# Side-chain changes in an antibody Fv against a Leptospira PF06938 protein

The target is a PF06938 family protein from Leptospira.

Target sequence: MARRLDSEIKVLSNGDWIFRGTKIEQRDVLSYFRKNLKEAPDGVYIDNQYGDLSENGYVHLEGYPVNLIRVSEIAGNLTFLTDGGDELSLSELELSTDRDGILIAKKKGNRLLKFKIARNVSAELSKYIEETETGHLLRTTTEKRELKETSEGPEVQLPDEFRNES

Starting Fv, with VH and VL each numbered sequentially: VH: QVQLVQSGAEVKKPGASVKVSCKASGYQFDLFAMNWVRQAPRQGLEWMGMIILYTDTTRYAQKFKDRVTMTRDTSTSTVYMELSSLRSEDTAVYYCARNALVNGTPIPAAYWGQGTLVTVSS VL: DIVMTQTPLSLSVTPGQPASISCRSSESLLNKKGNIALYWYLHKPGQPPQLLIYLASNRFSGVPDRFSGSGSGTDFTLKISRVEAEDVGVYYCMQRVKSPPTFGGGTKVEIK

This is the structural model for those sequences.
């Protein structure tokens, strides 16, 4: 198994992707990197493979690296589109609000890699959100769940071996 | 528009080394792997190796592993291929070729430089 | 290394007629992501190679629709529905399922 490296990529709080001091501008590259983000116990990395070659690198997250940019409903089931081109069902996700009240999602079982729900998607989700005396409830034909308020944020540090500078 | 401009033709004696340059423009240089492929006279295409710029790693074909070195200079957006201990059979046209992404799918050797003729003769 | 075998070695075609080039690999070219990692290149006289087909059947940007690729497993075909003078050159298949990437020996296409 190939050892993971430091990709030298940082995702800023404003969502910009910076590689060695330069903003990544190419949409296809961003889409590819977003699609290939993976979580390990010690961080978030890009899974980049060419045939049997593997070039995996950890990323430093100060902002959310992936956005849910569209939502659609088919037979009561909600499906989200990421800005990496993935389609994710509501049943694959845990939804909550972050420390600033922004709706976020993560794949079930993940702790580190979090997706920002774009404002337009949050607005469309409002028709499935019920206010209660104690908070908010998301209800669809197939699911009912509490939207938990959390103190979470997007930040994910590099593993210790790559953090030898302040 | 992606452009790959290679250094000019070279004539070398057996046992010497050659270093071919490939200057890139029209894209963010460090984000794409660069391949080197050669074609000897009356022969087909042969992959020599690649440099993966965003992780700073190289992969060489076993045939060339002991004689080839691929490097980069980010400040000039230039990739280099150096082949040492040249033999007459190393006479070939040497190409740099960049990978691409199409609809999020990695595509090998999609954009090619113009080629550099290296002639090895005594 | 994966051996790529092309047939025929050369092909003379009357303009406007179809052409078919075969490529056979020594191993399956299906990768872990379910794609067939097979590529076709054209090396015209006086020009660098150019990519025609990626992942067995997809035309690269700017490639005319008279070019098509097909195949699976270890057997692949490039077809030109109507050969034009500008199609003259040597055609190569290439695999990128395992390192090192390897090319076929080439098929030279000429106009009669």
């Amino acid at each position: 198994m190939a050892r993971r490296l430091d990709s030298e990529i940082k995702v800023l709080s404003n969502g910009d992707w910076i590689f060695r001091g330069t903003k990544i501008e190419q949409r296809d590259v961003l889409s590819y990197f977003r699609k290939n983000l993976k979580e390990a116990p010690d961080g978030v990395y890009i899974d980049n493979q060419y045939g049997d070659l593997s070039e995996n690198g950890y990323v430093h997250l100060e902002g959310y690296p992936v956005n849910l940019i569209r939502v659609s409903e088919i037979a009561g089931n909600l499906t989200f589109l990421t800005d990496g081109g993935d389609e994710l069902s509501l049943s694959e996700l845990e939804l909550s609000t972050d420390r600033d009240g922004i709706l976020i999602a993560k794949k079930k079982g993940n702790r580190l890699l979090k997706f920002k729900i774009a404002r337009n998607v949050s607005a469309e989700l409002s028709k499935y959100i019920e206010e209660t005396e104690t908070g908010h409830l998301l209800r669809t034909t197939t699911e009912k769940r509490e939207l938990k308020e959390t103190s979470e944020g997007p930040e994910v540090q590099l593993p210790d071996e790559f953090r030898n500078e302040s | 528009q992606v452009q790959l401009v290679q250094s000019g033709a070279e004539v070398k004696k057996p046992g010497a080394s050659v270093k071919v340059s490939c200057k890139a423009s029209g894209y963010q240089f460090d984000l794409f792997a660069m391949n080197w492929v050669r074609q000897a006279p009356r022969q087909g295409l042969e992959w020599m190796g690649m440099i993966i710029l965003y992780t700073d790693t190289t992969r060489y074909a076993q045939k060339f592993k002991d004689r080839v070195t691929m490097t980069r200079d980010t400040s000039t957006s230039t990739v280099y291929m150096e082949l040492s201990s040249l033999r007459s059979e190393d006479t070939a046209v040497y190409y740099c070729a960049r990978n691409a992404l199409v609809n999020g799918t990695p595509i090998p050797a999609a954009y090619w430089g113009q080629g550099t003729l290296v002639t090895v003769s005594s | 290394d994966i051996v790529m075998t092309q047939t025929p070695l050369s092909l003379s075609v009357t303009p406007g007629q179809p052409a078919s080039i075969s490529c056979r690999s020594s191993e399956s070219l299906l990768n872990k992501k379910g794609n067939i990692a097979l590529y076709w290149y054209l090396h015209k006289p006086g020009q660098p190679p150019q990519l025609l087909i990626y992942l067995a059947s997809n035309r690269f940007s700017g490639v005319p629709d008279r070019f098509s690729g097909s195949g699976s497993g270890t057997d692949f075909t490039l077809k030109i529905s109507r050969v034009e003078a500008e199609d003259v050159g040597v055609y190569y298949c290439m695999q990128r399922v395992k390192s090192p990437p390897t090319f076929g020996g080439g098929t030279k296409v000429e106009i009669k």

All structures and binding effects described here are computed predictions, not laboratory measurements.

## Step 1: VH D30→L

VH D30, in CDR-H1, rests against target F19 and forms a salt bridge with target R20. With leucine here, the design is inferior to the starting parent by the score. The leucine cannot be placed reliably, so its contacts are unknown, but removing the charge that pairs with R20 is a likely cost.

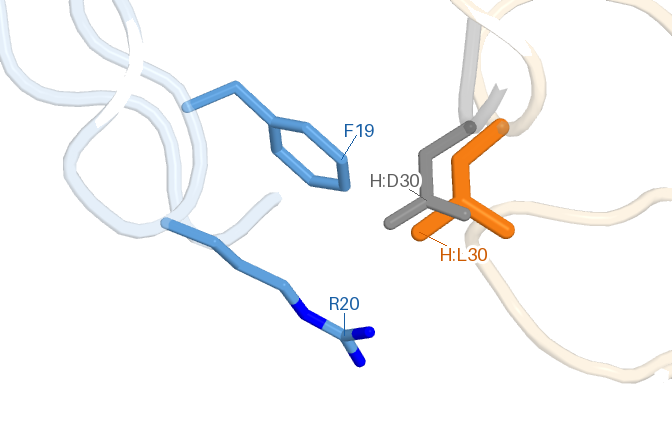
VH D30→L beside target F19 and R20, with the old side chain gray, the new one orange and target residues blue. The close-ups each come from a single predicted structure, whose polar contacts are dashed; the description keeps to bonds found in a majority of the models.

## Step 2: VH P106→I

In CDR-H3, VH P106 lies against target Y32. The isoleucine variant is superior by the score and becomes the parent.

Isoleucine keeps that contact and also reaches target Y50. The VH G104 backbone gains a hydrogen bond to target N36, while VH T57 loses one to target E55. Bridging two aromatic rings probably helps, as may freeing the loop from proline's constraint.

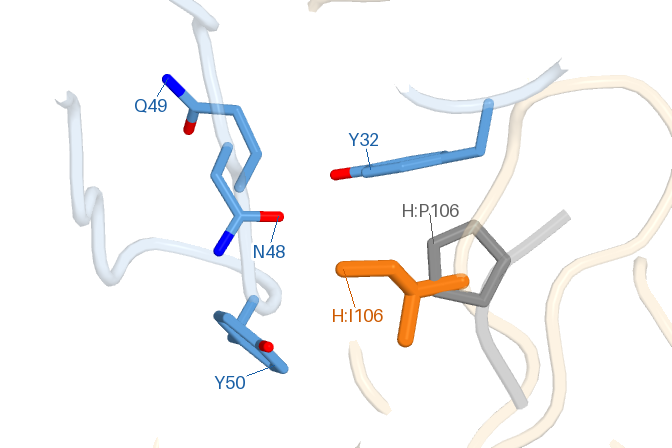
VH P106→I with target Y32, N48, Q49 and Y50.

## Step 3: VH Y54→H

The ring of VH Y54, in CDR-H2, sits among target F19, F33 and N48. Histidine proves inferior by the score, and the parent stands. Of those partners it retains only F19, although VL S99 picks up contact with target L53. A smaller, more polar ring probably fills this largely apolar pocket less well.

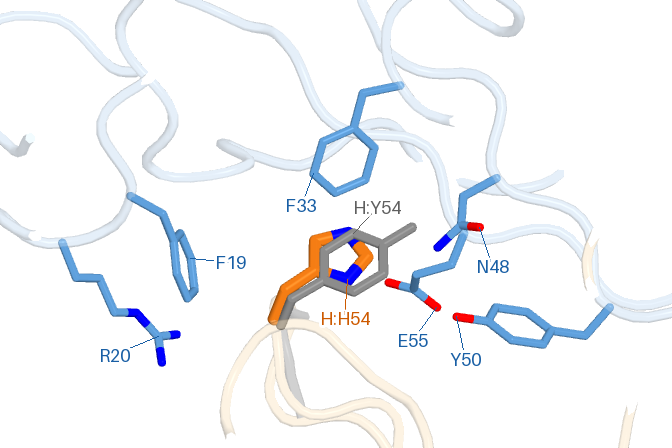
VH Y54→H among target residues including F19, F33 and N48.

## Step 4: VH I52→Y

VH I52, also in CDR-H2, touches target Y50 and E55. By the score, tyrosine is far inferior, and the change is dropped. The prediction leaves the new side chain's position uncertain. One plausible reading is that a space suited to compact isoleucine cannot take a long, rigid ring.

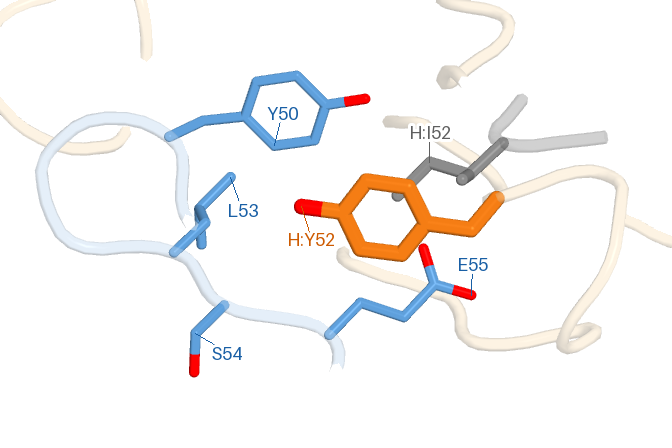
VH I52→Y near target Y50, L53, S54 and E55.

## Step 5: VH T105→I

VH T105 in CDR-H3 only grazes target Y32. The variant is inferior by the score, so threonine stays.

Isoleucine makes the same marginal contact. VL S99 now meets target L53, but the hydrogen bond from the VH G104 backbone to target N36 disappears. The change may disturb the loop while burying little of its added apolar surface.

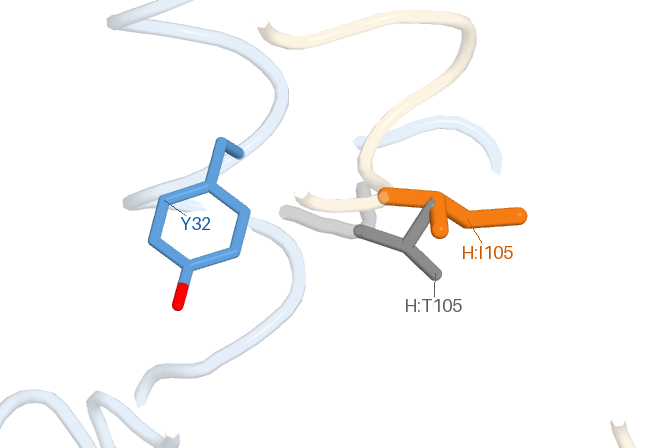
VH T105→I with target Y32.

## Step 6: VH Y54→F

This change removes the hydroxyl from VH Y54, which contacts target F19, F33 and N48. The result is superior by the score and is carried forward.

Phenylalanine nestles against target I9, F19 and F33, and its backbone hydrogen-bonds to target R20. VL S99 also gains contact with target L53, but it does so in inferior variants too. Taken with the histidine result, this suggests a pocket that prefers a full-sized, wholly apolar ring.

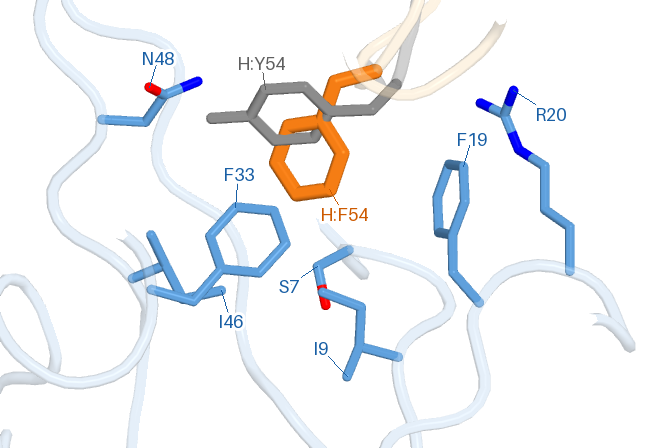
VH Y54→F among target residues including I9, F19, R20, F33 and N48.

## Step 7: VH L31→K

From CDR-H1, VH L31 reaches into a cluster of target F19, I24, V29 and F33. Lysine leaves the design far inferior by the score and is not kept. No dependable placement emerges for it. The site probably requires a close apolar fit, and a charged amine would shed water there with no countercharge in return.

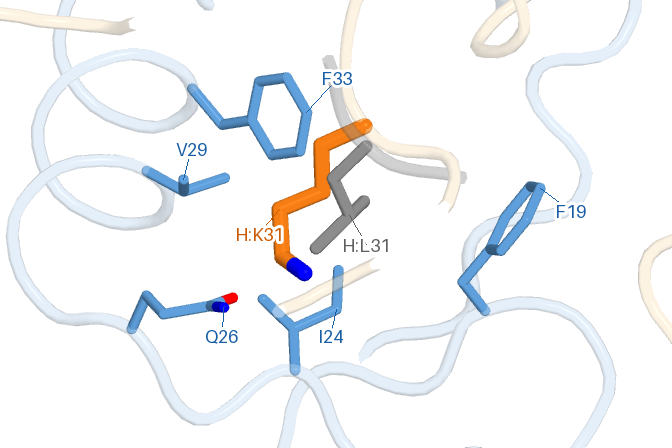
VH L31→K with target F19, I24, Q26, V29 and F33.

## Step 8: VL S99→L

VL S99, in CDR-L3, hydrogen-bonds to target D52 through both backbone and side chain, and touches target L53. The score puts leucine about level with the parent, which is retained.

The backbone bond and the L53 contact survive. The hydroxyl's bond goes, as does the contact between VH I52 and target E55. The serine side chain thus seems dispensable, or its loss is offset by leucine's packing.

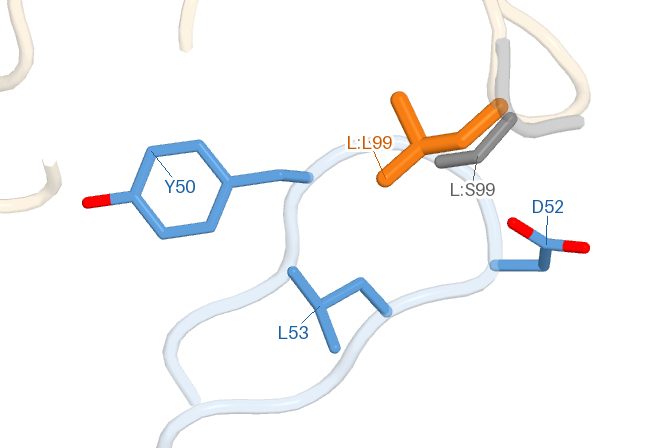
VL S99→L beside target Y50, D52 and L53.

## Step 9: VH L31→I

Here an isomer replaces VH L31, the residue surrounded by target F19, I24, V29 and F33. The design is far inferior by the score, and leucine remains.

Isoleucine holds only V29 and F33. Contacts shift elsewhere too: VH F29 meets target F19 and I24, and VH L101 meets target D28, while VH F32, M50 and F54 part from target Q26, Y50 and F19, respectively. Hydrophobicity alone appears insufficient, since branching next to the backbone probably spoils the fit and reseats the interface.

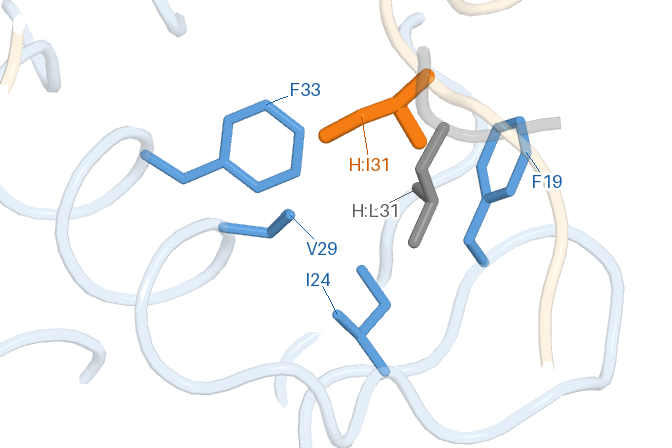
VH L31→I with target F19, I24, V29 and F33.

## Step 10: VH L101→Y

VH L101 in CDR-H3 leans on the helical target residues V29 and Y32. Tyrosine comes out superior by the score, giving a new parent. It touches the same residues, so the contacts alone do not explain the gain. A broad ring may cover the helix surface more fully.

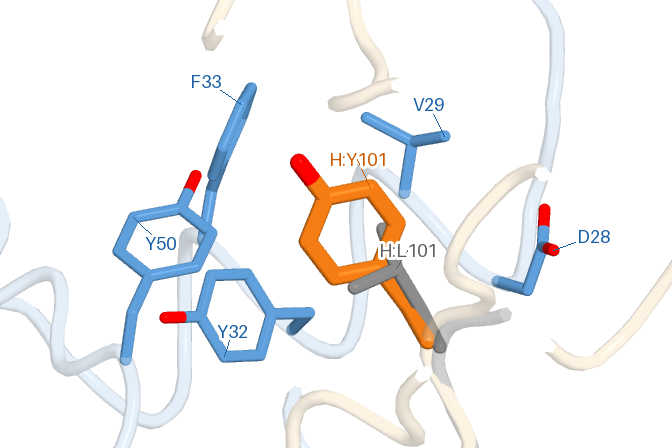
VH L101→Y near target D28, V29, Y32, F33 and Y50.

## Step 11: VH F32→T

The CDR-H1 residue VH F32 covers target Q26 and V29. Far inferior by the score, the threonine variant is set aside.

Threonine makes no consistent target contact. VH Q28 also loses hydrogen bonds to target E25 and Q26, and the VH L53 backbone loses its bond to target R20. The ring's bulk probably helps hold these polar groups in register.

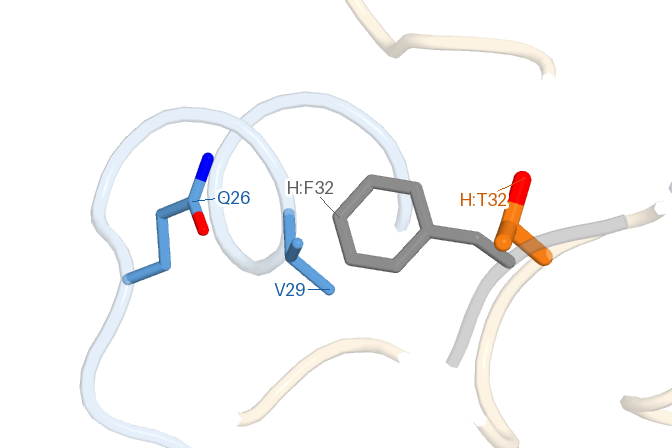
VH F32→T with target Q26 and V29.

## Step 12: VH Q28→Y

VH Q28 in CDR-H1 hydrogen-bonds to the backbone of target K23 and E25, touches target I24, and bonds through its own backbone to target Q26. The change yields a design far inferior by the score, and the parent is kept.

Tyrosine lies against target F19 and T22 instead, with none of those bonds. VH F32 leaves target Q26, and the backbones of VH L53 and F54 release target R20. Ring packing seemingly cannot replace an amide matched to exposed main chain.

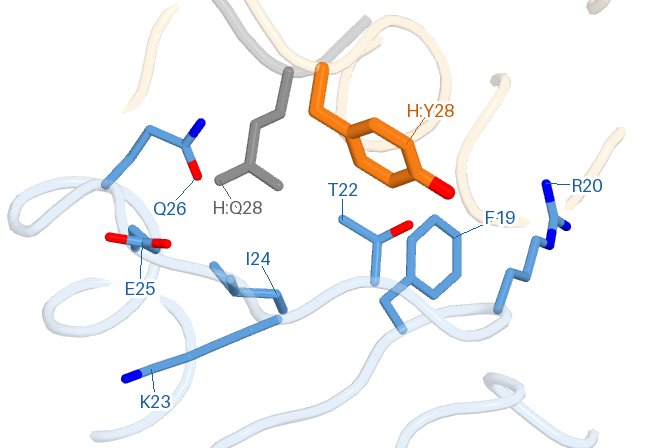
VH Q28→Y beside target F19, R20 and the stretch from T22 to Q26.

## Step 13: VL V97→A

In CDR-L3, VL V97 shares a backbone-to-backbone hydrogen bond with target D52. Alanine is roughly equivalent by the score and does not displace the parent. That bond persists, although VL R96 loses one to the backbone of target Y50. A contact made through the main chain presumably asks little of the side chain.

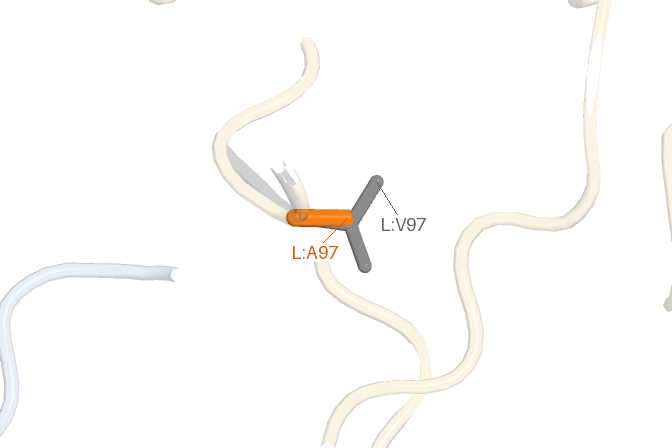
VL V97→A, with no target residue near enough to be drawn.

## Step 14: VH R59→L

VH R59 in CDR-H2 lies against target L53 and forms a salt bridge with target E55. By the score the leucine variant is superior, and it takes over as parent.

Leucine keeps the contact with target L53 without the salt bridge. VH T57 gains a hydrogen bond to target R3, while VH I52 and T57 stop packing against target E55, and VH D30 against target F19. The ion pair may have barely repaid its cost in lost hydration, leaving apolar contact as the useful part.

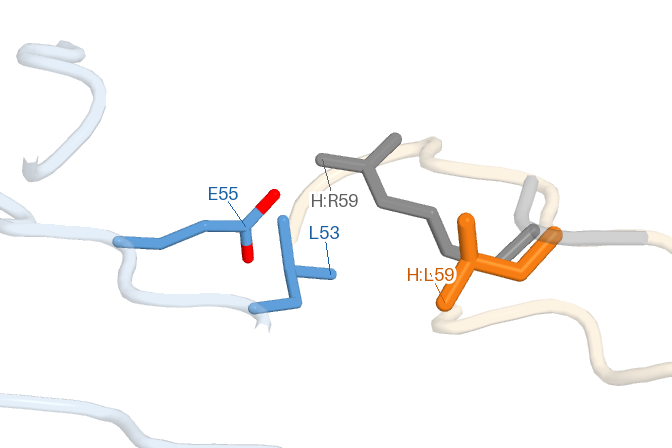
VH R59→L with target L53 and E55.

## Step 15: VL R96→T

VL R96 in CDR-L3 rests on target Y50. Variant and parent are about even by the score, so arginine stays. The shorter threonine merely brushes target G51, and VL S99 loses its side-chain hydrogen bond to target D52. Neither lost contact appears to contribute much.

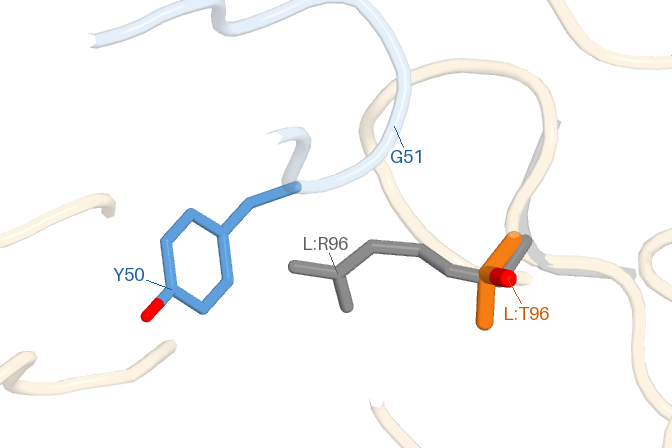
VL R96→T beside target Y50 and G51.

## The resulting design and what the target favors

The best design of the series carries VH Y54→F + R59→L + L101→Y + P106→I, with VL unchanged. It is far superior to the start by the score, and its interface is predicted with confidence.

Final sequence: VH: QVQLVQSGAEVKKPGASVKVSCKASGYQFDLFAMNWVRQAPRQGLEWMGMIILFTDTTLYAQKFKDRVTMTRDTSTSTVYMELSSLRSEDTAVYYCARNAYVNGTIIPAAYWGQGTLVTVSS VL: DIVMTQTPLSLSVTPGQPASISCRSSESLLNKKGNIALYWYLHKPGQPPQLLIYLASNRFSGVPDRFSGSGSGTDFTLKISRVEAEDVGVYYCMQRVKSPPTFGGGTKVEIK

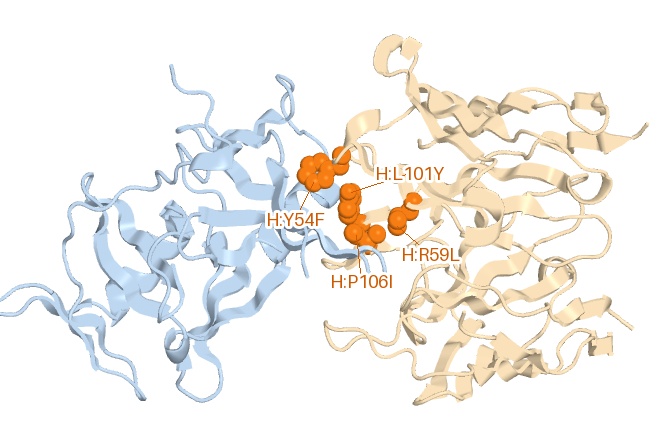
The whole final complex, with the target pale blue, the binder pale orange and side chains that differ from the start as orange spheres.

The predictions favor an interface carried mainly by VH, with CDR-H1 especially exacting. They call for glutamine at VH 28 to bond with the target backbone, leucine at VH 31 to fit among target F19, I24, V29 and F33, and phenylalanine at VH 32 over target Q26 and V29.

In CDR-H2 they prefer apolar side chains of suitable size: isoleucine at VH 52, phenylalanine at VH 54 and leucine at VH 59. In CDR-H3 they favor tyrosine at VH 101 on the target helix and isoleucine at VH 106 between target Y32 and Y50. An acidic partner for target R20 also seems useful, supplied by VH D30 at the start and VH D56 in the final model. VL 96, 97 and 99 each tolerate the one replacement tried.

For predicted binding, the things to avoid are charge or altered branching at VH 31, tyrosine at VH 28 or 52, a small side chain at VH 32 and a polar ring at VH 54. Added hydrophobicity is disfavored at VH 30 and 105, and appears to pay only where the target offers a matching apolar surface.